# Nanobody substitutions against an actinomycete oxidase-family protein

A loop tryptophan, touched by the starting nanobody through both its side chain and its backbone, marked the binding site on the target, a pyridoxamine 5'-phosphate oxidase N-terminal domain-containing protein from Actinomycetota. Every structure and binding effect described here was computed, not measured.

Target sequence: MTTLDALGRSRYVSLTTYRKDGTAVATPVWHAVADGELVVWTRSDAWKVKRIRNNGKVVVTACDVRGRIAQGAPSAEGTARLVEEATALDRIRKLLSRKYTWQFWLVSWPARVVRRGKQPHTGIVVTF

Starting nanobody (VHH): ELQLVESGGGLVQAGGSLTVSCAASGDIFGIIYMGWSRQAPGKERELVAEILYDGTTTYADTVKGRFTISRDNAKNTLYLQMNSLKPEDTAMYYCAATDVYYGDIEFHWGQGTQVTVSG

In silico complex, binder last:
């Protein structure tokens, strides 16, 4: 089993991105692995998007639902790019919807429109 | 920001029962995980019970059969029914939740509620 296969089998991964000064920032995310790539869905104004725009170096590490990393957890270095094109975003959304099923529907998109307005999305695609 | 507030702790006699609850409030998007952990003085925080959105539960061996975790997804409220309490159950009980926001996972702890079992 390859490291990428192991990351794809993990329910969650911690995505490490870097500030301009080199400081590592790790945040847990939903992800899917398809066609040799790891994909992430996030809000366009997230700090991880700003960090990736400046520096595409990332580390992806398997974690649990609480974001904890077990000793020996699968981990890989990669390069992240941002995607905002509608067709590419739709592919990412479909991959995540298939993996997380009913949990994906937990996001209260209609209630968010009423409370906070619609949030723009950015996809993150990680190559290894 | 998600906030978690525990309540229901207190002093109870050995063999007694107590229910603690945890209310989630603030900016809630989709809470996929809630759980109870506890920390006794001088010990590490340990998992007690956890429950997923679909109702799947997991219990620590030390509480299995005595404690029941439940959640009300509509109210984002978590409960822990504790029966047959023992002095070794004395601890600060912490609520935890994982909220998902546009694919980002945000894990939060509450402030804790003290449960003290005497006798």
């Amino acid at each position: 089993m390859t490291t990428l296969d192991a990351l794809g089998r993990s329910r969650y991964v911690s995505l490490t991105t870097y500030r301009k000064d080199g400081t590592a920032v790790a945040t847990p995310v939903w992800h899917a692995v398809a066609d040799g790539e790891l994909v992430v869905w996030t809000r366009s104004d997230a700090w991880k998007v700003k960090r990736i725009r400046n520096n595409g170096k990332v580390v992806v590490t398997a974690c649990d639902v609480r974001g904890r990393i077990a000793q020996g957890a699968p981990s890989a270095e990669g390069t992240a790019r941002l995607v905002e094109e509608a067709t590419a975003l739709d592919r990412i959304r479909k991959l995540l919807s298939r993996k997380y099923t009913w949990q994906f529907w937990l996001v209260s998109w209609p209630a968010r429109v009423v409370r906070r307005g619609k949030q723009p999305h950015t996809g993150i695609v990680v190559t290894f | 920001e998600l906030q978690l507030v525990e309540s229901g702790g207190g002093l109870v006699q050995a063999g007694g029962s107590l229910t603690v609850s945890c209310a989630a409030s603030g900016d809630i998007f989709g809470i996929i995980y809630m759980g109870w952990s506890r920390q006794a003085p001088g010990k590490e925080r340990e998992l007690v019970a956890e429950i997923l959105y679909d109702g799947t539960t997991t219990y620590a061996d030390t509480v299995k059969g005595r404690f029941t975790i439940s959640r009300d997804n509509a109210k984002n409220t978590l409960y822990l029914q504790m029966n047959s309490l023992k002095p070794e159950d004395t601890a600060m009980y912490y609520c935890a939740a994982t909220d998902v926001y546009y694919g980002d996972i945000e894990f939060h702890w509450g402030q804790g509620t003290q449960v003290t079992v005497s006798g």

Residues were numbered sequentially along each chain, without an antibody numbering scheme. All substitutions were in the binder.

## 1. Y102F

Compared with the starting design, the Y102F mutant showed about the same predicted affinity. In CDR3, Tyr102 had lain against target Thr42, Arg43, Arg112, Gln119 and His121, hydrogen bonding to Arg112 and, through its backbone, to Thr42. Phenylalanine lost these bonds but packed against target Trp41, Thr42, Arg43 and His121, so the ring apparently sufficed in this setting. The starting sequence remained the working design.

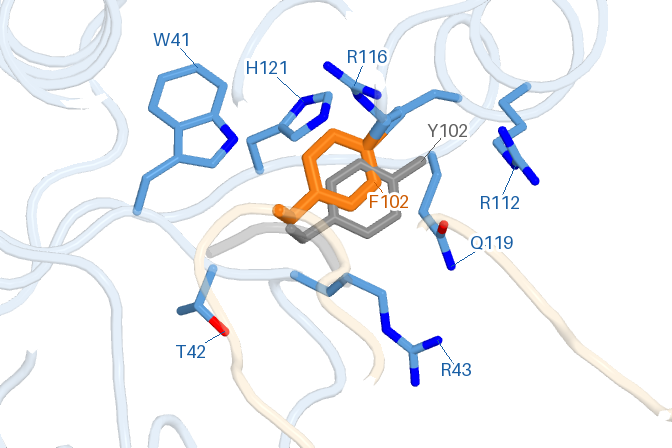
Y102F near target Thr42, Arg43, Arg112 and His121, with the old side chain gray, the new one orange and target residues blue. The close-ups each come from a single predicted structure, whose polar contacts are dashed; only those that persist from model to model count as bonds in the text.

## 2. Y102R

Y102R left the nanobody a weaker predicted binder and was dropped. The mutant could not be placed reliably on the target. One possible reason was that a positive charge had replaced an aromatic ring beside target Arg43 and Arg112.

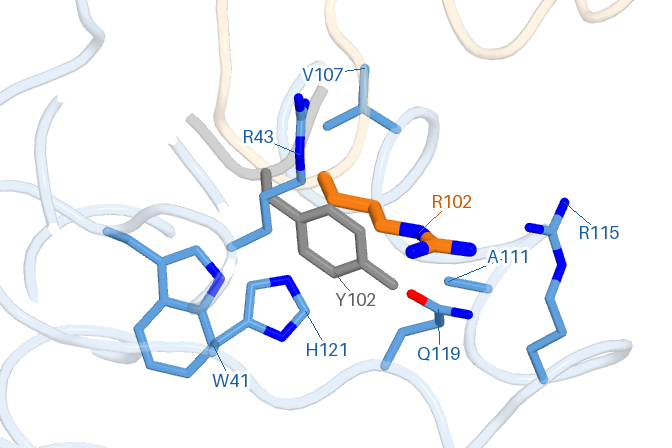
Y102R with target Trp41, Arg43, Gln119 and His121.

## 3. F29S and I105L

With F29S and I105L, predicted binding appeared greatly enhanced. In CDR1, Phe29 had rested on target Arg112, whereas serine only grazed that residue, Leu106 and Val107. In CDR3, Leu105 kept isoleucine's packing with target Tyr12, Pro28, Val29 and Trp30 and its backbone hydrogen bond to Pro28, while also reaching Val65.

Elsewhere, binder Tyr53 moved from target Trp102 and Leu106 to Arg11 and Gln103, and binder Tyr102 gained contact with target Trp41 but lost its backbone bond to Thr42. This mutant alone could not divide the credit between the substitutions. Both entered the working design.

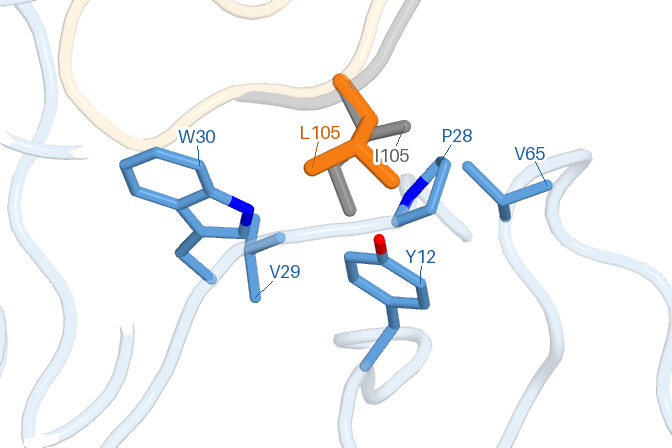
I105L with target Tyr12, Pro28, Val29, Trp30 and Val65.

## 4. Y102F

Predicted binding under Y102F, now made in the new working design, was severely impaired. Binder Tyr102 had packed against target Trp41, Thr42, Arg43 and Gln119 and hydrogen bonded to the Gln119 backbone, while the mutant had no dependable binding mode. The hydroxyl may have mattered more with this new partner, which would explain why a once neutral substitution became costly. Tyrosine stayed.

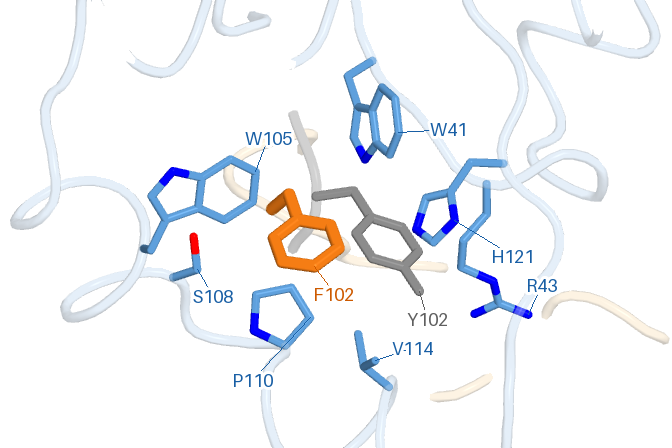
Y102F with target Trp41, Arg43 and His121.

## 5. Y33W and G103F

Relative to the working design, the binder carrying Y33W and G103F showed a large loss of predicted affinity, and its placement was uncertain. Tyr33 in CDR1 had contacted target Val65 and Arg66, and Gly103 in CDR3 had formed backbone hydrogen bonds with target Trp30 and Trp41. Such a close approach may have left no room for a phenyl ring, although the larger tryptophan could also have been responsible. Neither was kept.

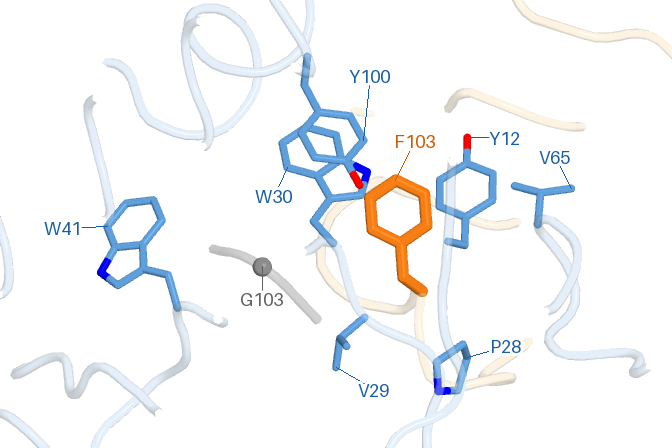
G103F, with the mutant laid onto the earlier design's pose, near target Val29, Trp30 and Trp41.

## 6. V100Y

V100Y made the nanobody a much weaker predicted binder and was rejected. Val100 in CDR3 had sat against target Trp30 and Val107, and no trustworthy complex emerged with tyrosine. A space suited to a small hydrophobic side chain probably could not hold the long ring.

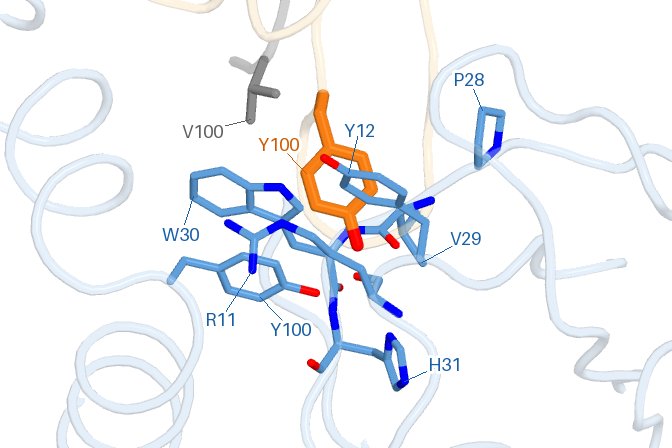
V100Y, overlaid on the earlier design's pose, near target Tyr12, Val29 and Trp30.

## 7. G30F

In the presence of G30F, modelled binding appeared much stronger. Gly30 in CDR1 had scarcely reached target Val107, whereas phenylalanine lay across the target's helical residues Trp102, Gln103, Leu106 and Val107. Covering this largely hydrophobic surface likely explained the gain.

Binder Tyr53 also returned from target Arg11 to Trp102 and Leu106, and binder Tyr33 gained a hydrogen bond to target Arg66, although binder Ile32 lost touch with target Tyr12 and Val65. G30F joined the working design.

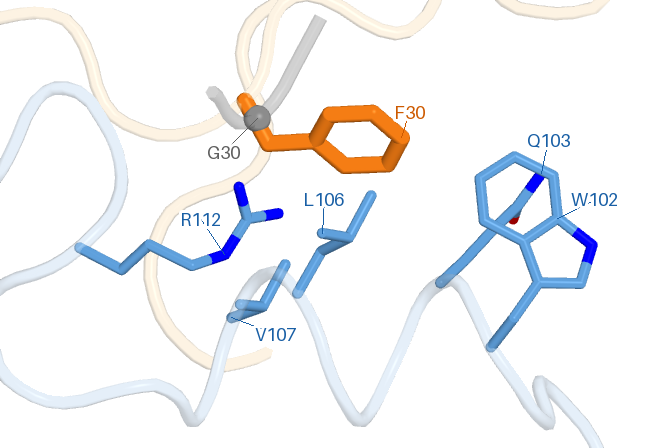
G30F with target Trp102, Gln103, Leu106 and Val107.

## 8. E50D

Computed binding under E50D was essentially preserved. Glu50 in CDR2 had formed a salt bridge with target Arg68, but the shorter aspartate found no lasting partner. The hydrogen bond from binder Tyr33 to target Arg66 also disappeared, suggesting that neither polar link contributed much. The working design kept glutamate.

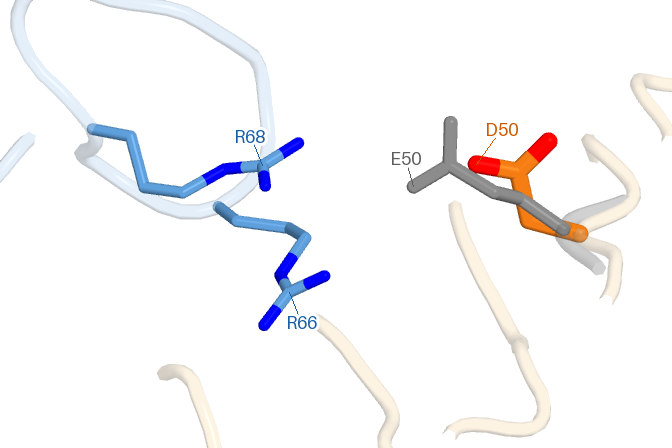
E50D with target Arg66 and Arg68.

## 9. F107H

Against the working design, the F107H mutant showed a loss of predicted affinity. Phe107 in CDR3 had packed against target Arg66. Histidine did so too and added hydrogen bonds to that residue's side chain and backbone, but binder Tyr33 lost its bond to Arg66, and binder Thr98 its bond to the target Val65 backbone. The new bonds apparently did not repay those losses, and phenylalanine stayed.

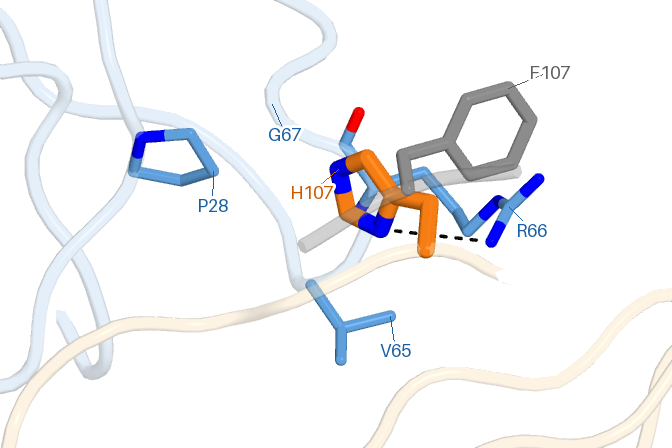
F107H with target Val65, Arg66 and Gly67.

## 10. I32D

I32D left a far weaker binder in the prediction and was discarded. Ile32 in CDR1 had leaned on target Gln103, while aspartate hydrogen bonded to target Tyr12 and touched Val65. Binder Thr98 lost its bond to the Val65 backbone, and binder Tyr53 left target Leu106. Stripping water from a carboxylate in these fairly nonpolar surroundings may have cost more than the new bond returned.

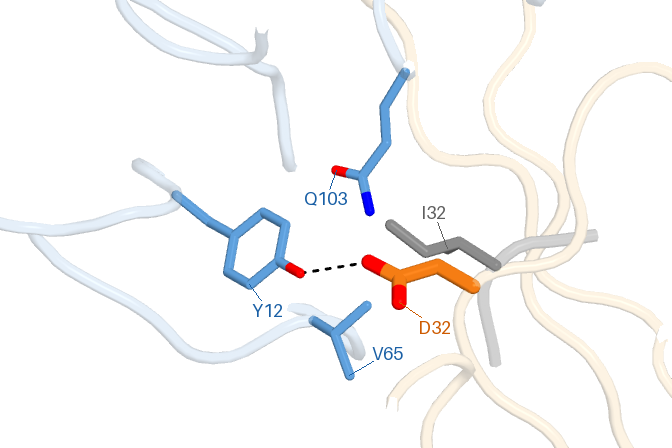
I32D with target Tyr12, Val65 and Gln103.

## 11. D99R and Y102F

With D99R and Y102F together in CDR3, predicted binding appeared diminished. Binder Asp99 had formed a salt bridge with target Arg116, whereas arginine made no stable contact. Binder Phe102 kept target Arg43 and His121 but traded Trp41, Thr42 and Gln119, including the hydrogen bond, for Ala111 and Pro120. Binder Phe30 also slipped off target Trp102 and Gln103. Either substitution could have contributed, and neither was retained.

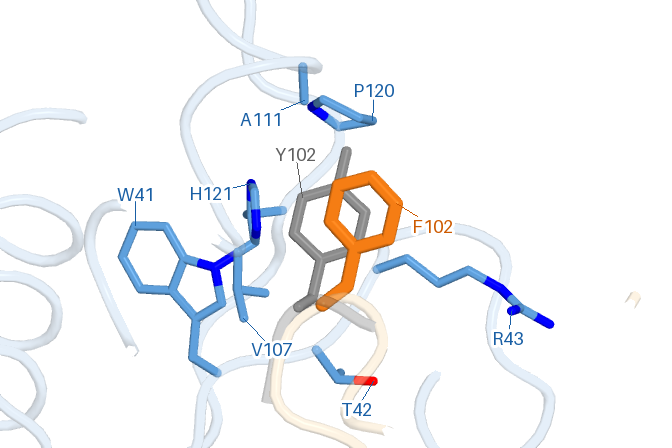
Y102F with target Arg43, Ala111, Pro120 and His121.

## 12. F30T

Modelled binding under F30T was heavily impaired. Threonine only brushed target Gln103 and Leu106, giving up the helical patch that the ring had covered. The binder shifted, and its Asp99 and Tyr101 both lost hold of target Arg116. This suggested that binder Phe30, which was retained, helped seat the whole interface.

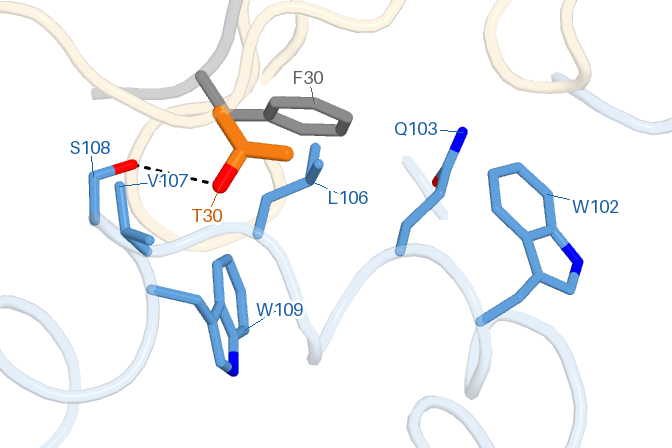
F30T with target Trp102, Gln103, Leu106 and Val107.

## 13. D99Y

Compared with the working design, the binder carrying D99Y showed a steep drop in predicted affinity. Tyrosine gave up the salt bridge to target Arg116 without a steady replacement. Binder Tyr101 also left Arg116, and binder Tyr102 and Tyr53 left target Trp41 and Leu106, respectively. The charge pair may have steadied CDR3, and aspartate stayed.

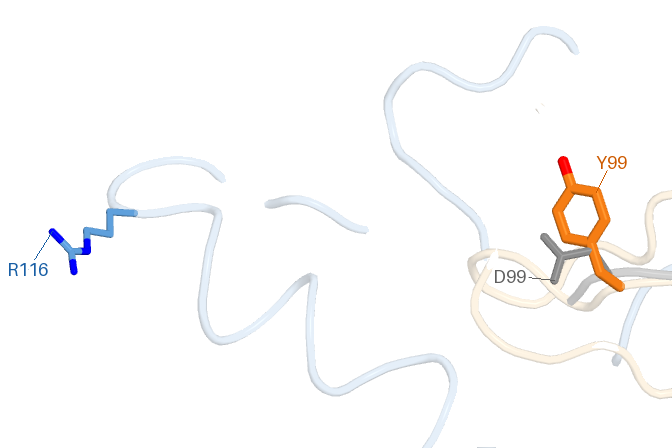
D99Y with target Arg116.

## 14. I28Y

I28Y left the nanobody about as good a predicted binder as before and was not adopted. Ile28 in CDR1 had only skimmed target Arg115 and Arg116. Tyrosine packed against Arg115 and hydrogen bonded to it, including backbone to backbone, while binder Tyr53 lost target Leu106. The contacts did not explain why the added interactions brought no gain.

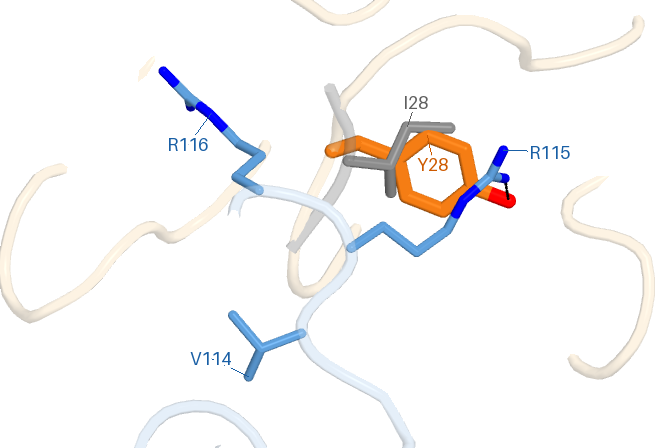
I28Y with target Val114, Arg115 and Arg116.

## 15. S29Y and F30Q

In the presence of S29Y and F30Q, computed binding appeared reduced. Binder Ser29 had lightly touched target Arg116, and tyrosine made no persistent contact. Binder Gln30 abandoned the helical patch and merely grazed target Trp30 and Phe104. Loss of the Phe30 ring was a plausible cause, given F30T, but the substitutions were not separated. Both were dropped.

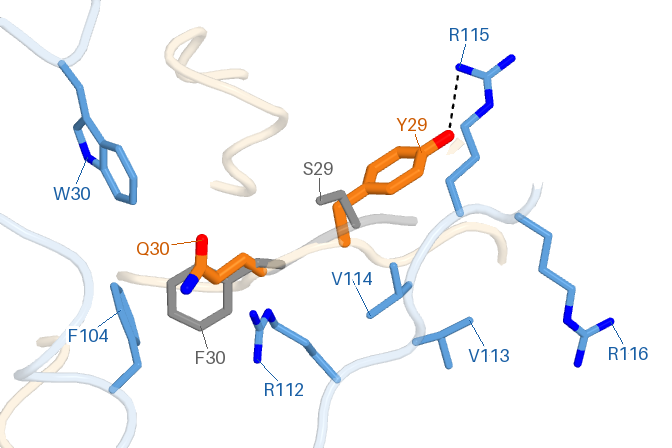
S29Y and F30Q with target Trp30, Phe104 and Arg116.

## 16. Y102F and D104P

Predicted binding under Y102F and D104P was greatly impaired, and the mutant settled into no convincing position. The pair removed the hydroxyl that bonded to the target Gln119 backbone and the carboxylate that engaged target Thr42 and Lys48. Proline may also have distorted CDR3. Their separate shares were unknown, and neither was carried forward.

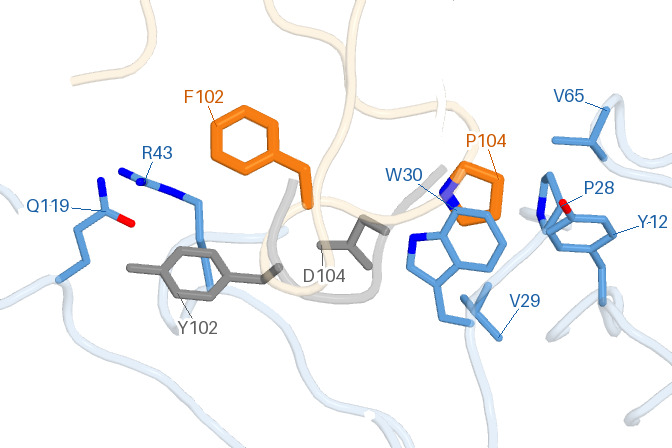
Y102F and D104P with target Pro28, Trp30, Arg43 and Gln119.

## 17. L105I

Relative to the working design, the L105I reversion showed a large loss of predicted affinity. Isoleucine kept the contacts with target Tyr12, Pro28, Val29 and Trp30 but missed Val65. Binder Asp99 lost its salt bridge, and binder Tyr102 lost target Trp41. Leucine branches farther from the backbone and probably fitted this hydrophobic site better. It stayed, and this isolated change supported a role for I105L in the third mutant's gain.

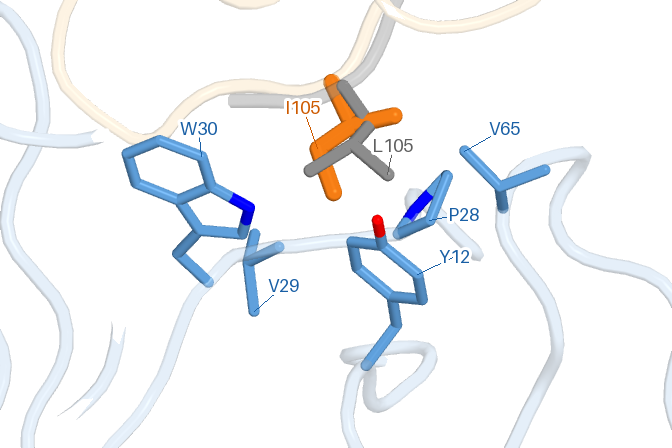
L105I with target Tyr12, Pro28, Trp30 and Val65.

## 18. D104Y

D104Y made the nanobody a much weaker predicted binder and was rejected. Binder Asp104 had hydrogen bonded to target Thr42 and formed a salt bridge with Lys48. Tyrosine instead packed against target Thr42 and Arg43 and hydrogen bonded to Arg43, while binder Asp99 lost its own salt bridge. A neutral ring apparently could not replace the negative charge here.

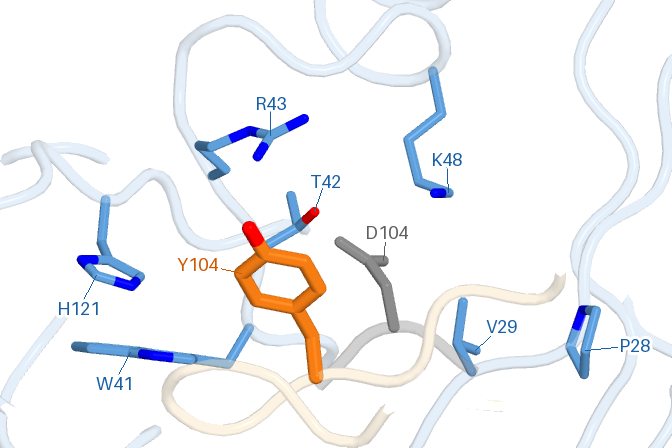
D104Y with target Thr42, Arg43 and Lys48.

## The final design

The best design overall carried F29S, G30F and I105L. It was predicted to bind far better than the start, with a confidently modelled interface.

Final sequence: ELQLVESGGGLVQAGGSLTVSCAASGDISFIIYMGWSRQAPGKERELVAEILYDGTTTYADTVKGRFTISRDNAKNTLYLQMNSLKPEDTAMYYCAATDVYYGDLEFHWGQGTQVTVSG

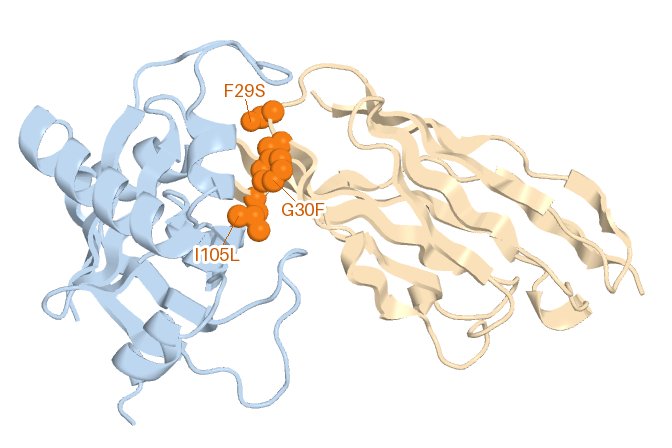
The whole final complex, with the target pale blue, the binder pale orange and side chains that differ from the start as orange spheres.

## What the target wanted from a binder

The predictions favored well-fitted hydrophobic anchors: binder Phe30 across the target helix at Trp102, Gln103, Leu106 and Val107, and binder Leu105 among target Tyr12, Pro28, Val29, Trp30 and Val65. They also favored acidic side chains at binder positions 99 and 104, facing target Arg116 and Lys48. Tyrosine was the safest residue at binder position 102, where phenylalanine was tolerated only in the starting design.

Bulk was disfavored at binder Val100 and possibly at Gly103, which was never changed alone. So were aspartate at binder position 32, arginine at 102, and polar replacements for binder Phe30 and Phe107. Binder positions 28 and 50 tolerated the substitutions tried, and the contribution of binder Ser29 remained unresolved. New hydrogen bonds did not improve predicted binding when they came at the cost of a nonpolar side chain or an anchoring charge.